Target, an HTH hxlR-type domain-containing protein from Actinomycetota: MRSATGDEPSQAILAAIDLLGQRWMLRVIWELEPGPLGFLDIRRRMGNCSSSMLSDRLQQLQSAALIRKNGQRGAYELTTEGALLAESLQPLWDWSENRTSSGDGNGRIPWRPDR

Starting binder, a nanobody: EVQLVESGGGVVQPGGSLRLSCAASGFDVSRRVLYWYRQAAGIERELIASITADGTINYVDSVKGRFTISRDNSENTMYLQMNSLRAEDTGLYYCARTPAGVTVETVSVDDGFYYWGQGTLVTVSS

A model of the two together, with the target as the first chain:
């Protein structure tokens, strides 16, 4: 249990939390893991989410050098740093899958798809 | 951790067949681009086949029509069926994966970003 350290997170950790804790941010990274996608393909895979929200998330990821756009109308893809981040997230996806599919019956975890 | 383990190599006569397997762990083969490379003595590794997450398959001309790449998502394994084998197919065969979302056009094999198996040896001799 790490509950009583008292330490503040580093600025690097806070920046990661602030970026990745935004709605849709982890989802965009997940959708780009198999390979590049155009804007409309990403949006469709995300259930036709708001175009302005998706555009904002993509712009932030580009500003953080985690994705790039190939050409003027090209697809978005992970940069090398974005790919390393995506690889770092794999244990999180594994944990989430194990939690929902094992143990206590399908679909009865505390998660709720609020969105 | 990501691991790739090849198997199925061996000694075969010209015209024979072998089926190679690449068992993966630490990631889902259906969500990545996977590659087969081979390396003959004194030559750099060469790409011979690829399969994308959505199932698009590519081969180099020298193996087209003789080799078939496939994968079994339930077993998390990629395969290479090699038919009509020739002496020039002799070599060490590797399966490989690049980092998430990155393709061979984006990174060189020398950049250290590839995940490689140990290789399985294929020898075609009479």
């Amino acid at each position: 249990m790490r509950s009583a350290t008292g330490d503040e997170p580093s600025q690097a950790i806070l920046a990661a939390i602030d970026l990745l804790g935004q709605r849709w941010m982890l989802r965009v990274i997940w959708e780009l893991e198999p390979g590049p996608l155009g804007f409309l393909d990403i949006r469709r895979r995300m259930g036709n989410c708001s175009s302005s929200m998706l555009s904002d998330r993509l712009q932030q990821l580009q500003s953080a050098a985690l994705i790039r756009k190939n050409g003027q109308r090209g697809a978005y893809e992970l940069t090398t740093e974005g790919a390393l981040l995506a690889e770092s997230l794999q244990p999180l996806w594994d944990w989430s899958e194990n939690r929902t599919s094992s143990g206590d019956g399908n679909g009865r975890i505390p998660w709720r798809p609020d969105r | 951790e990501v691991q790739l383990v090849e198997s199925g190599g061996g000694v075969v006569q010209p015209g024979g067949s072998l089926r190679l397997s690449c068992a993966a762990s630490g990631f889902d083969v259906s969500r990545r681009v996977l590659y087969w490379y081979r390396q003959a003595a004194g030559i750099e590794r060469e790409l011979i086949a690829s399969i994308t997450a959505d199932g698009t398959i590519n081969y180099v001309d020298s193996v087209k029509g003789r080799f078939t790449i496939s994968r079994d998502n339930s077993e998390n394994t990629m395969y290479l069926q090699m038919n009509s084998l020739r002496a020039e197919d002799t070599g060490l065969y590797y399966c490989a994966r690049t980092p998430a979302g990155v393709t061979v056009e984006t990174v060189s094999v020398d950049d250290g970003f590839y995940y490689w198996g140990q290789g399985t040896l294929v020898t075609v001799s009479s």

The site spans the target's Trp30, Glu33 and Pro34 and a second stretch from Leu78 to Gln90, which includes the acidic Glu87. Residues are numbered sequentially along each chain, not by an antibody scheme. All structures and binding outcomes here are computed predictions, not measurements.

Q: The binder's Arg31, in CDR1, forms a salt bridge with target Glu33, hydrogen-bonds to the Trp30 backbone and rests against Trp30 and Pro34. Is binding weaker or stronger with R31G?

A: Much weaker, by prediction. The candidate has no reliable placement on the target, probably because glycine removes the side chain behind those contacts.

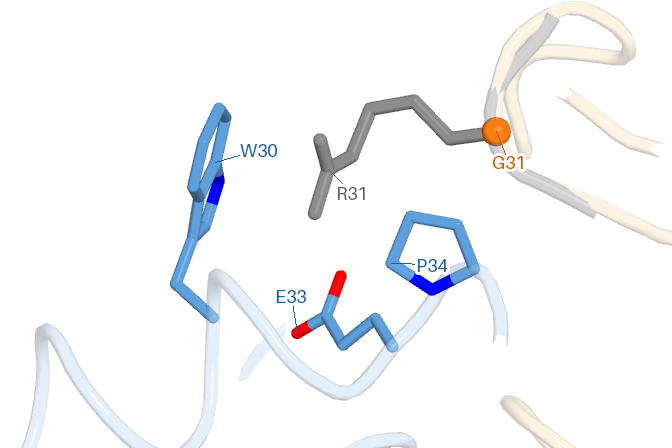
R31G overlaid on the earlier pose, with the old side chain gray, the new residue orange and target Trp30, Glu33 and Pro34 blue. In every panel, a dashed line is a polar contact in that particular model; the text follows the consensus of the predictions, so the two can differ.

Q: Does R31Y, replacing the same arginine beside target Trp30, Glu33 and Pro34, weaken the interaction?

A: Yes, predicted binding falls sharply, and no dependable pose emerges. A tyrosine ring could in principle pack here, but it offers Glu33 no positive charge.

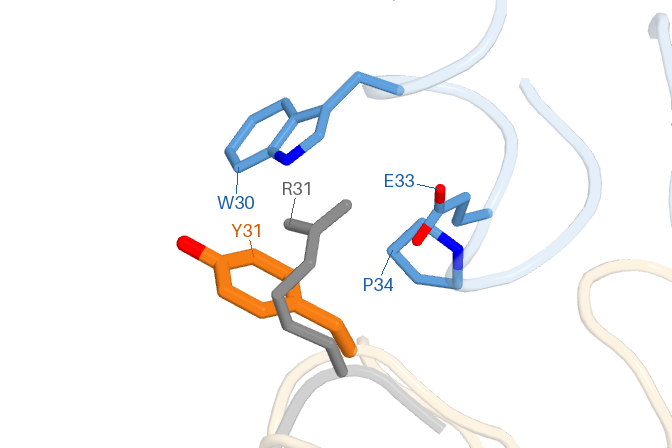
R31Y beside target Trp30, Glu33 and Pro34.

Q: The binder's Val109, in CDR3, makes no lasting contact with the target. Is V109I worth making?

A: Not for binding, as essentially no change is expected. Isoleucine also stays out of steady contact, so its extra carbon presumably has little to act on. Valine stays.

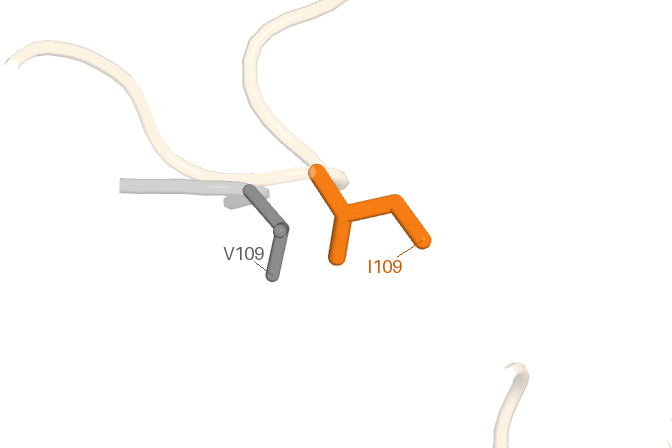
V109I, with no target residue near enough to draw.

Q: Would R31I, putting isoleucine where arginine meets target Trp30, Glu33 and Pro34, be preferred over the best design so far?

A: No, the starting design is predicted to bind far better. The candidate cannot be placed with confidence, suggesting that a branched hydrocarbon cannot replace arginine's reach and polar bonds.

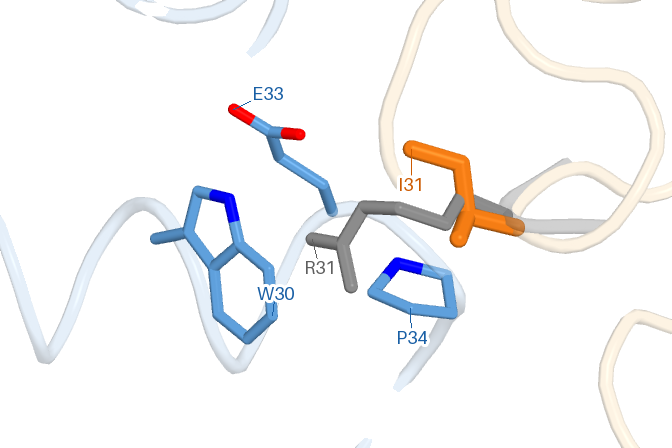
R31I overlaid on the earlier pose, near target Trp30, Glu33 and Pro34.

Q: The binder's Tyr115, in CDR3, just grazes target Glu87. Suppose Y115D were present: would this be a poorer binder?

A: Yes, a poorer one is predicted. Asp115 has no steady target contact, and the binder's Phe113 loses its packing against target Thr80. The new negative charge may be repelled by Glu87, or the ring may have supported the loop.

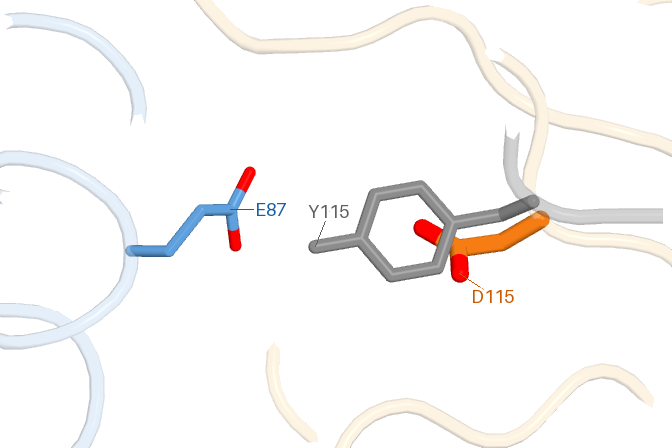
Y115D near target Glu87.

Q: The binder's Gly101, in CDR3, shares a backbone-to-backbone hydrogen bond with target Glu33. Weaker or stronger with G101R?

A: Weaker, as modelled. Arginine lies against target Gly35, Pro36 and Leu78 and forms a salt bridge with Glu77. However, the bond to Glu33 disappears, as does the backbone hydrogen bond from binder Ala100 to target Glu87. Making room for a side chain probably disturbs the loop.

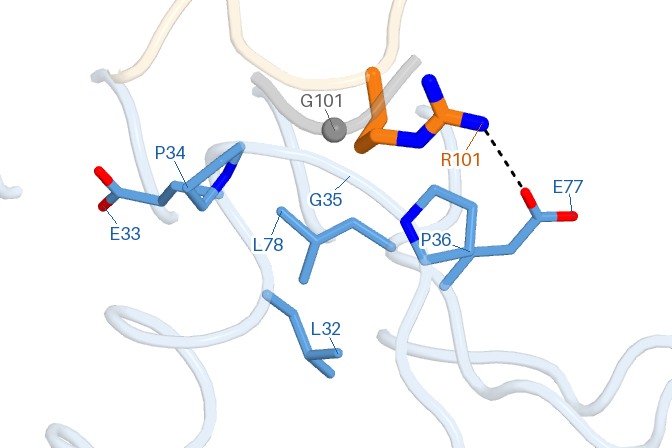
G101R among target Glu33, Gly35, Pro36, Glu77 and Leu78.

Q: The binder's Val33, in CDR1, lightly brushes target Pro34. Does V33N weaken the interaction?

A: No, the interaction is predicted to tighten. Asparagine brushes Pro34 just as lightly, so the contacts do not explain the gain. V33N is carried forward.

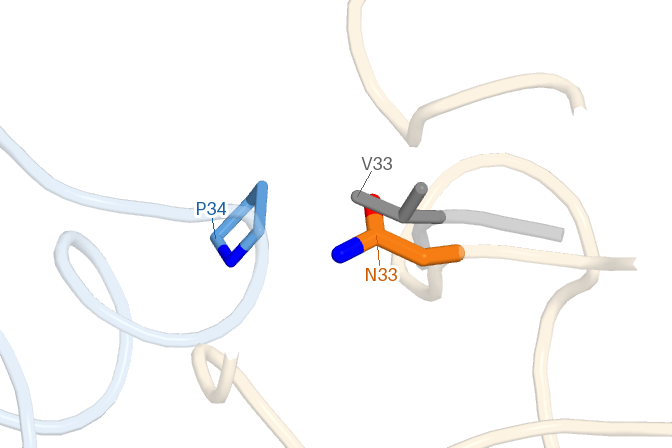
V33N beside target Pro34.

Q: In this updated design, the binder's Arg32, in CDR1, forms salt bridges with target Glu33 and Glu87 and a hydrogen bond with Gln90. Is R32K worth trying?

A: Probably not, since binding is predicted to fall steeply. Lysine keeps the same partners, leaving the drop unexplained by contacts alone. Arginine's broad, flat charged group may span the glutamates with better geometry than lysine's single amine.

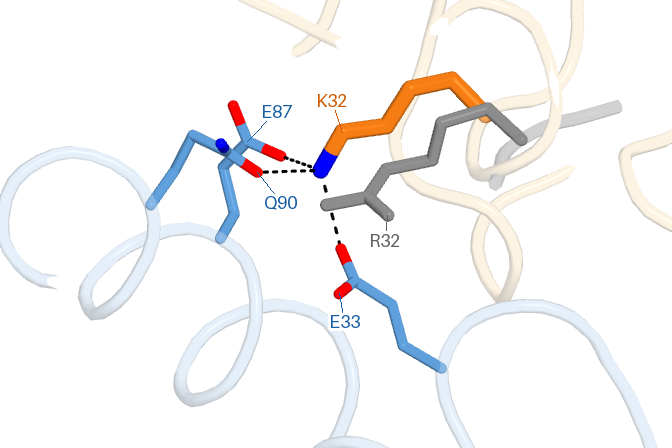
R32K with target Glu33, Glu87 and Gln90.

Q: With V33N in place, the binder's Arg31 still engages target Trp30, Glu33 and Pro34. Would R31G now be preferred?

A: No, the best design so far is expected to bind much better. The glycine candidate again lacks a trustworthy pose, so Asn33 apparently cannot compensate for the missing arginine.

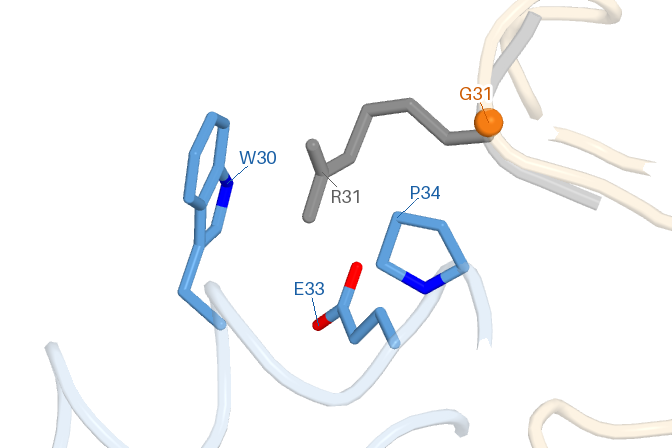
R31G superimposed on the earlier pose, with target Trp30, Glu33 and Pro34.

Q: The binder's Phe113, in CDR3, rests on target Thr80. Suppose it carried the mutation F113L: would binding be poorer?

A: No, better binding is predicted. Leucine makes only glancing contact with target Thr80 and Leu84, so the benefit may come from a smaller side chain fitting more easily beside this helix. F113L is kept alongside V33N.

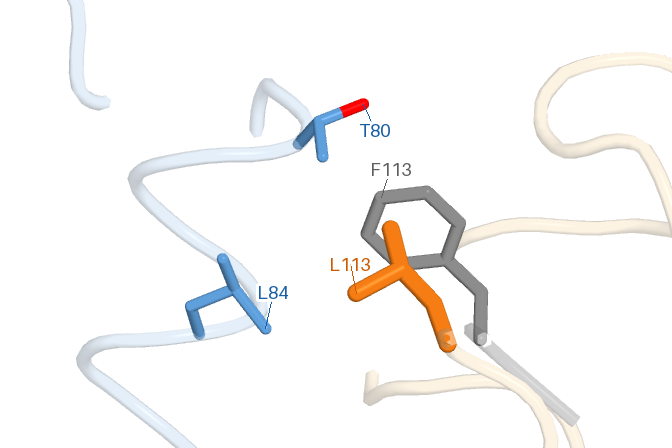
F113L beside target Thr80 and Leu84.

Q: The binder's Ala53, in CDR2, sits against target Pro34. Is the A53V candidate weaker or stronger?

A: Weaker in predicted binding. Valine still sits against Pro34 and finds no new partner, which suggests that its branches crowd a spot that alanine already fills.

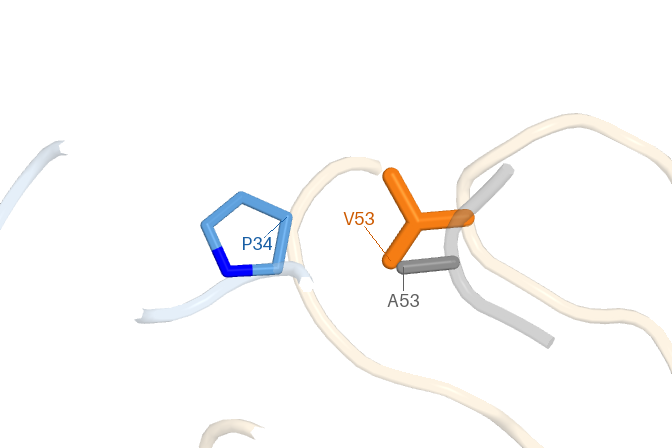
A53V next to target Pro34.

Q: The binder's Leu113 only skims target Thr80 and Leu84. Does L113W weaken the interaction?

A: Yes, the computed loss is large. Tryptophan nonetheless packs against both residues, while binder Arg32 gains packing with target Glu33, and binder Pro99 with target Glu87. These added contacts do not account for the loss. Bulk may strain the fit, consistent with leucine ranking above both phenylalanine and tryptophan.

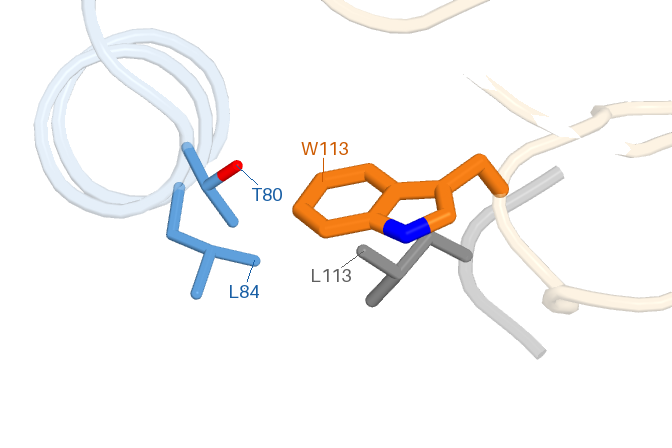
L113W beside target Thr80 and Leu84.

Q: R31L puts leucine in place of the arginine that contacts target Trp30, Glu33 and Pro34. Is it worth it?

A: Probably not, as a large drop in binding is predicted. No convincing bound arrangement is found. Like glycine, tyrosine and isoleucine, leucine lacks the charged, hydrogen-bonding tip that this patch appears to need.

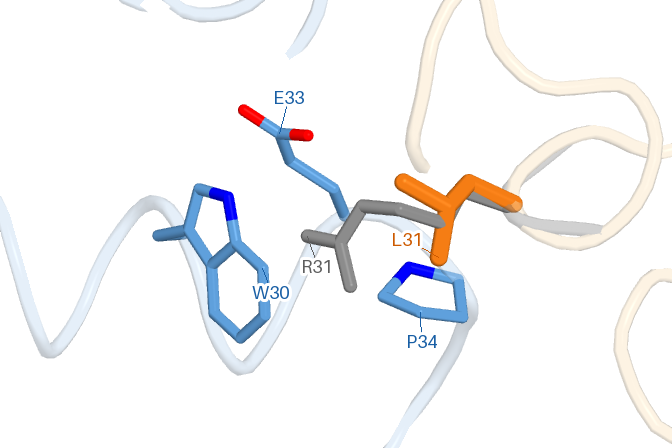
R31L overlaid on the earlier pose, beside target Trp30, Glu33 and Pro34.

Q: The binder's Arg97, in CDR3, forms a salt bridge with target Glu87. Would R97Y be preferred for engaging the target?

A: No, the best design so far is predicted to bind far better. The candidate's position on the target becomes uncertain. Losing the charge opposite Glu87 is a likely cause, though the rigid ring may also fit poorly.

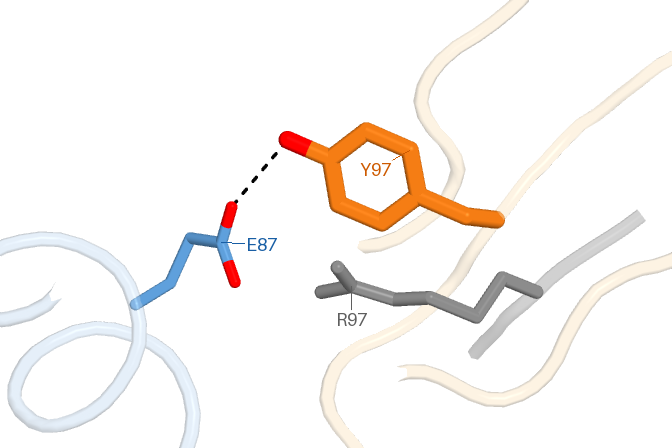
R97Y near target Glu87.

Q: The binder's Val102, in CDR3, makes faint contact with target Leu78, Thr79 and Ala83. Suppose V102Q were present: would this become a poorer binder?

A: No, a better one is expected. Glutamine hydrogen-bonds to the Leu78 backbone and settles against Ala83. Its longer, polar side chain probably helps by making a bond that valine's cannot. V102Q joins the retained mutations.

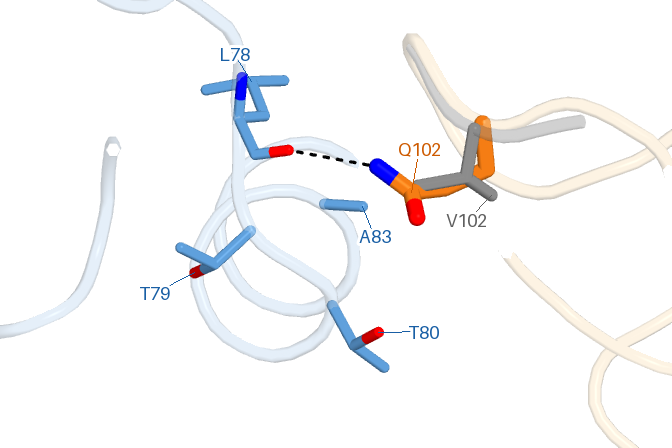
V102Q with target Leu78, Thr79, Thr80 and Ala83.

Q: The binder's Gly101 still bonds backbone to backbone with target Glu33. Weaker or stronger with G101H?

A: Weaker, according to the prediction. Histidine keeps that bond, adds a hydrogen bond to the backbone of target Leu32, and lies against Gly35, Pro36, Glu77 and Leu78. The contacts give no clear reason for the decline. Since arginine also fares worse here, the loop may favor glycine's small size or backbone freedom.

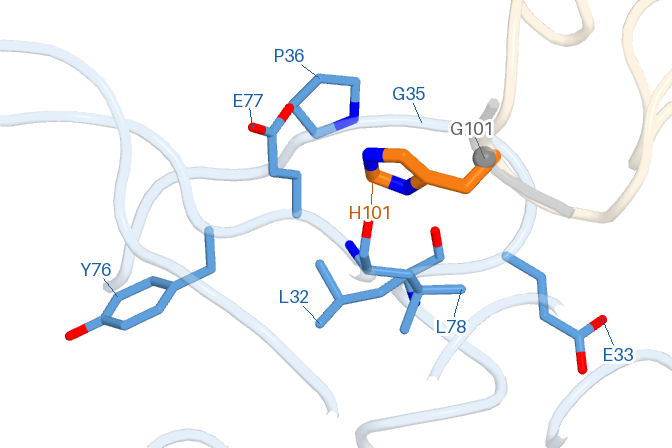
G101H among target Leu32, Glu33, Gly35, Pro36, Glu77 and Leu78.

The best design overall carries V33N, F113L and V102Q. It is predicted to bind far better than the start, and its interface is modelled with confidence.

Final sequence: EVQLVESGGGVVQPGGSLRLSCAASGFDVSRRNLYWYRQAAGIERELIASITADGTINYVDSVKGRFTISRDNSENTMYLQMNSLRAEDTGLYYCARTPAGQTVETVSVDDGLYYWGQGTLVTVSS

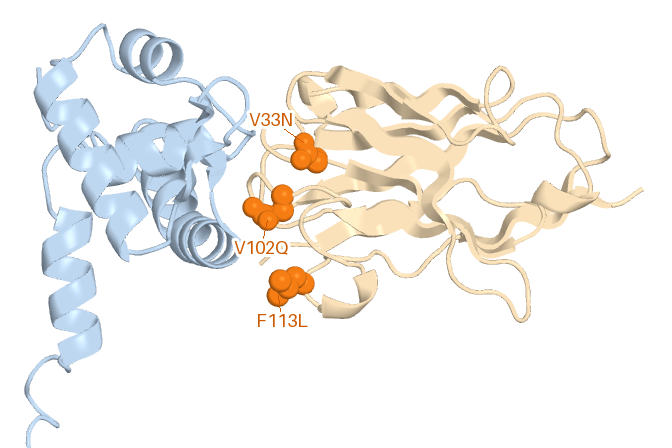
The whole final complex, with the target pale blue, the binder pale orange and the side chains changed by V33N, F113L and V102Q as orange spheres.

Against this target, the predictions favor a binder that meets Glu33 and Glu87 with arginines. Binder Arg31 pairs with Glu33 while lying against Trp30 and Pro34, Arg32 spans both glutamates, and Arg97 pairs with Glu87. Every replacement tried at these positions is very costly, even lysine at 32.

Around that core, they favor small residues: binder Ala53 against target Pro34, and Gly101 next to Ala100, where the binder's backbone bonds to the target. They also prefer asparagine at binder position 33, glutamine at 102 to reach the target's Leu78 backbone, leucine over an aromatic ring at 113, and tyrosine over aspartate at 115, near Glu87. Extra bulk at 53, 101 and 113 is best avoided, since it lowers predicted binding even where it adds contacts.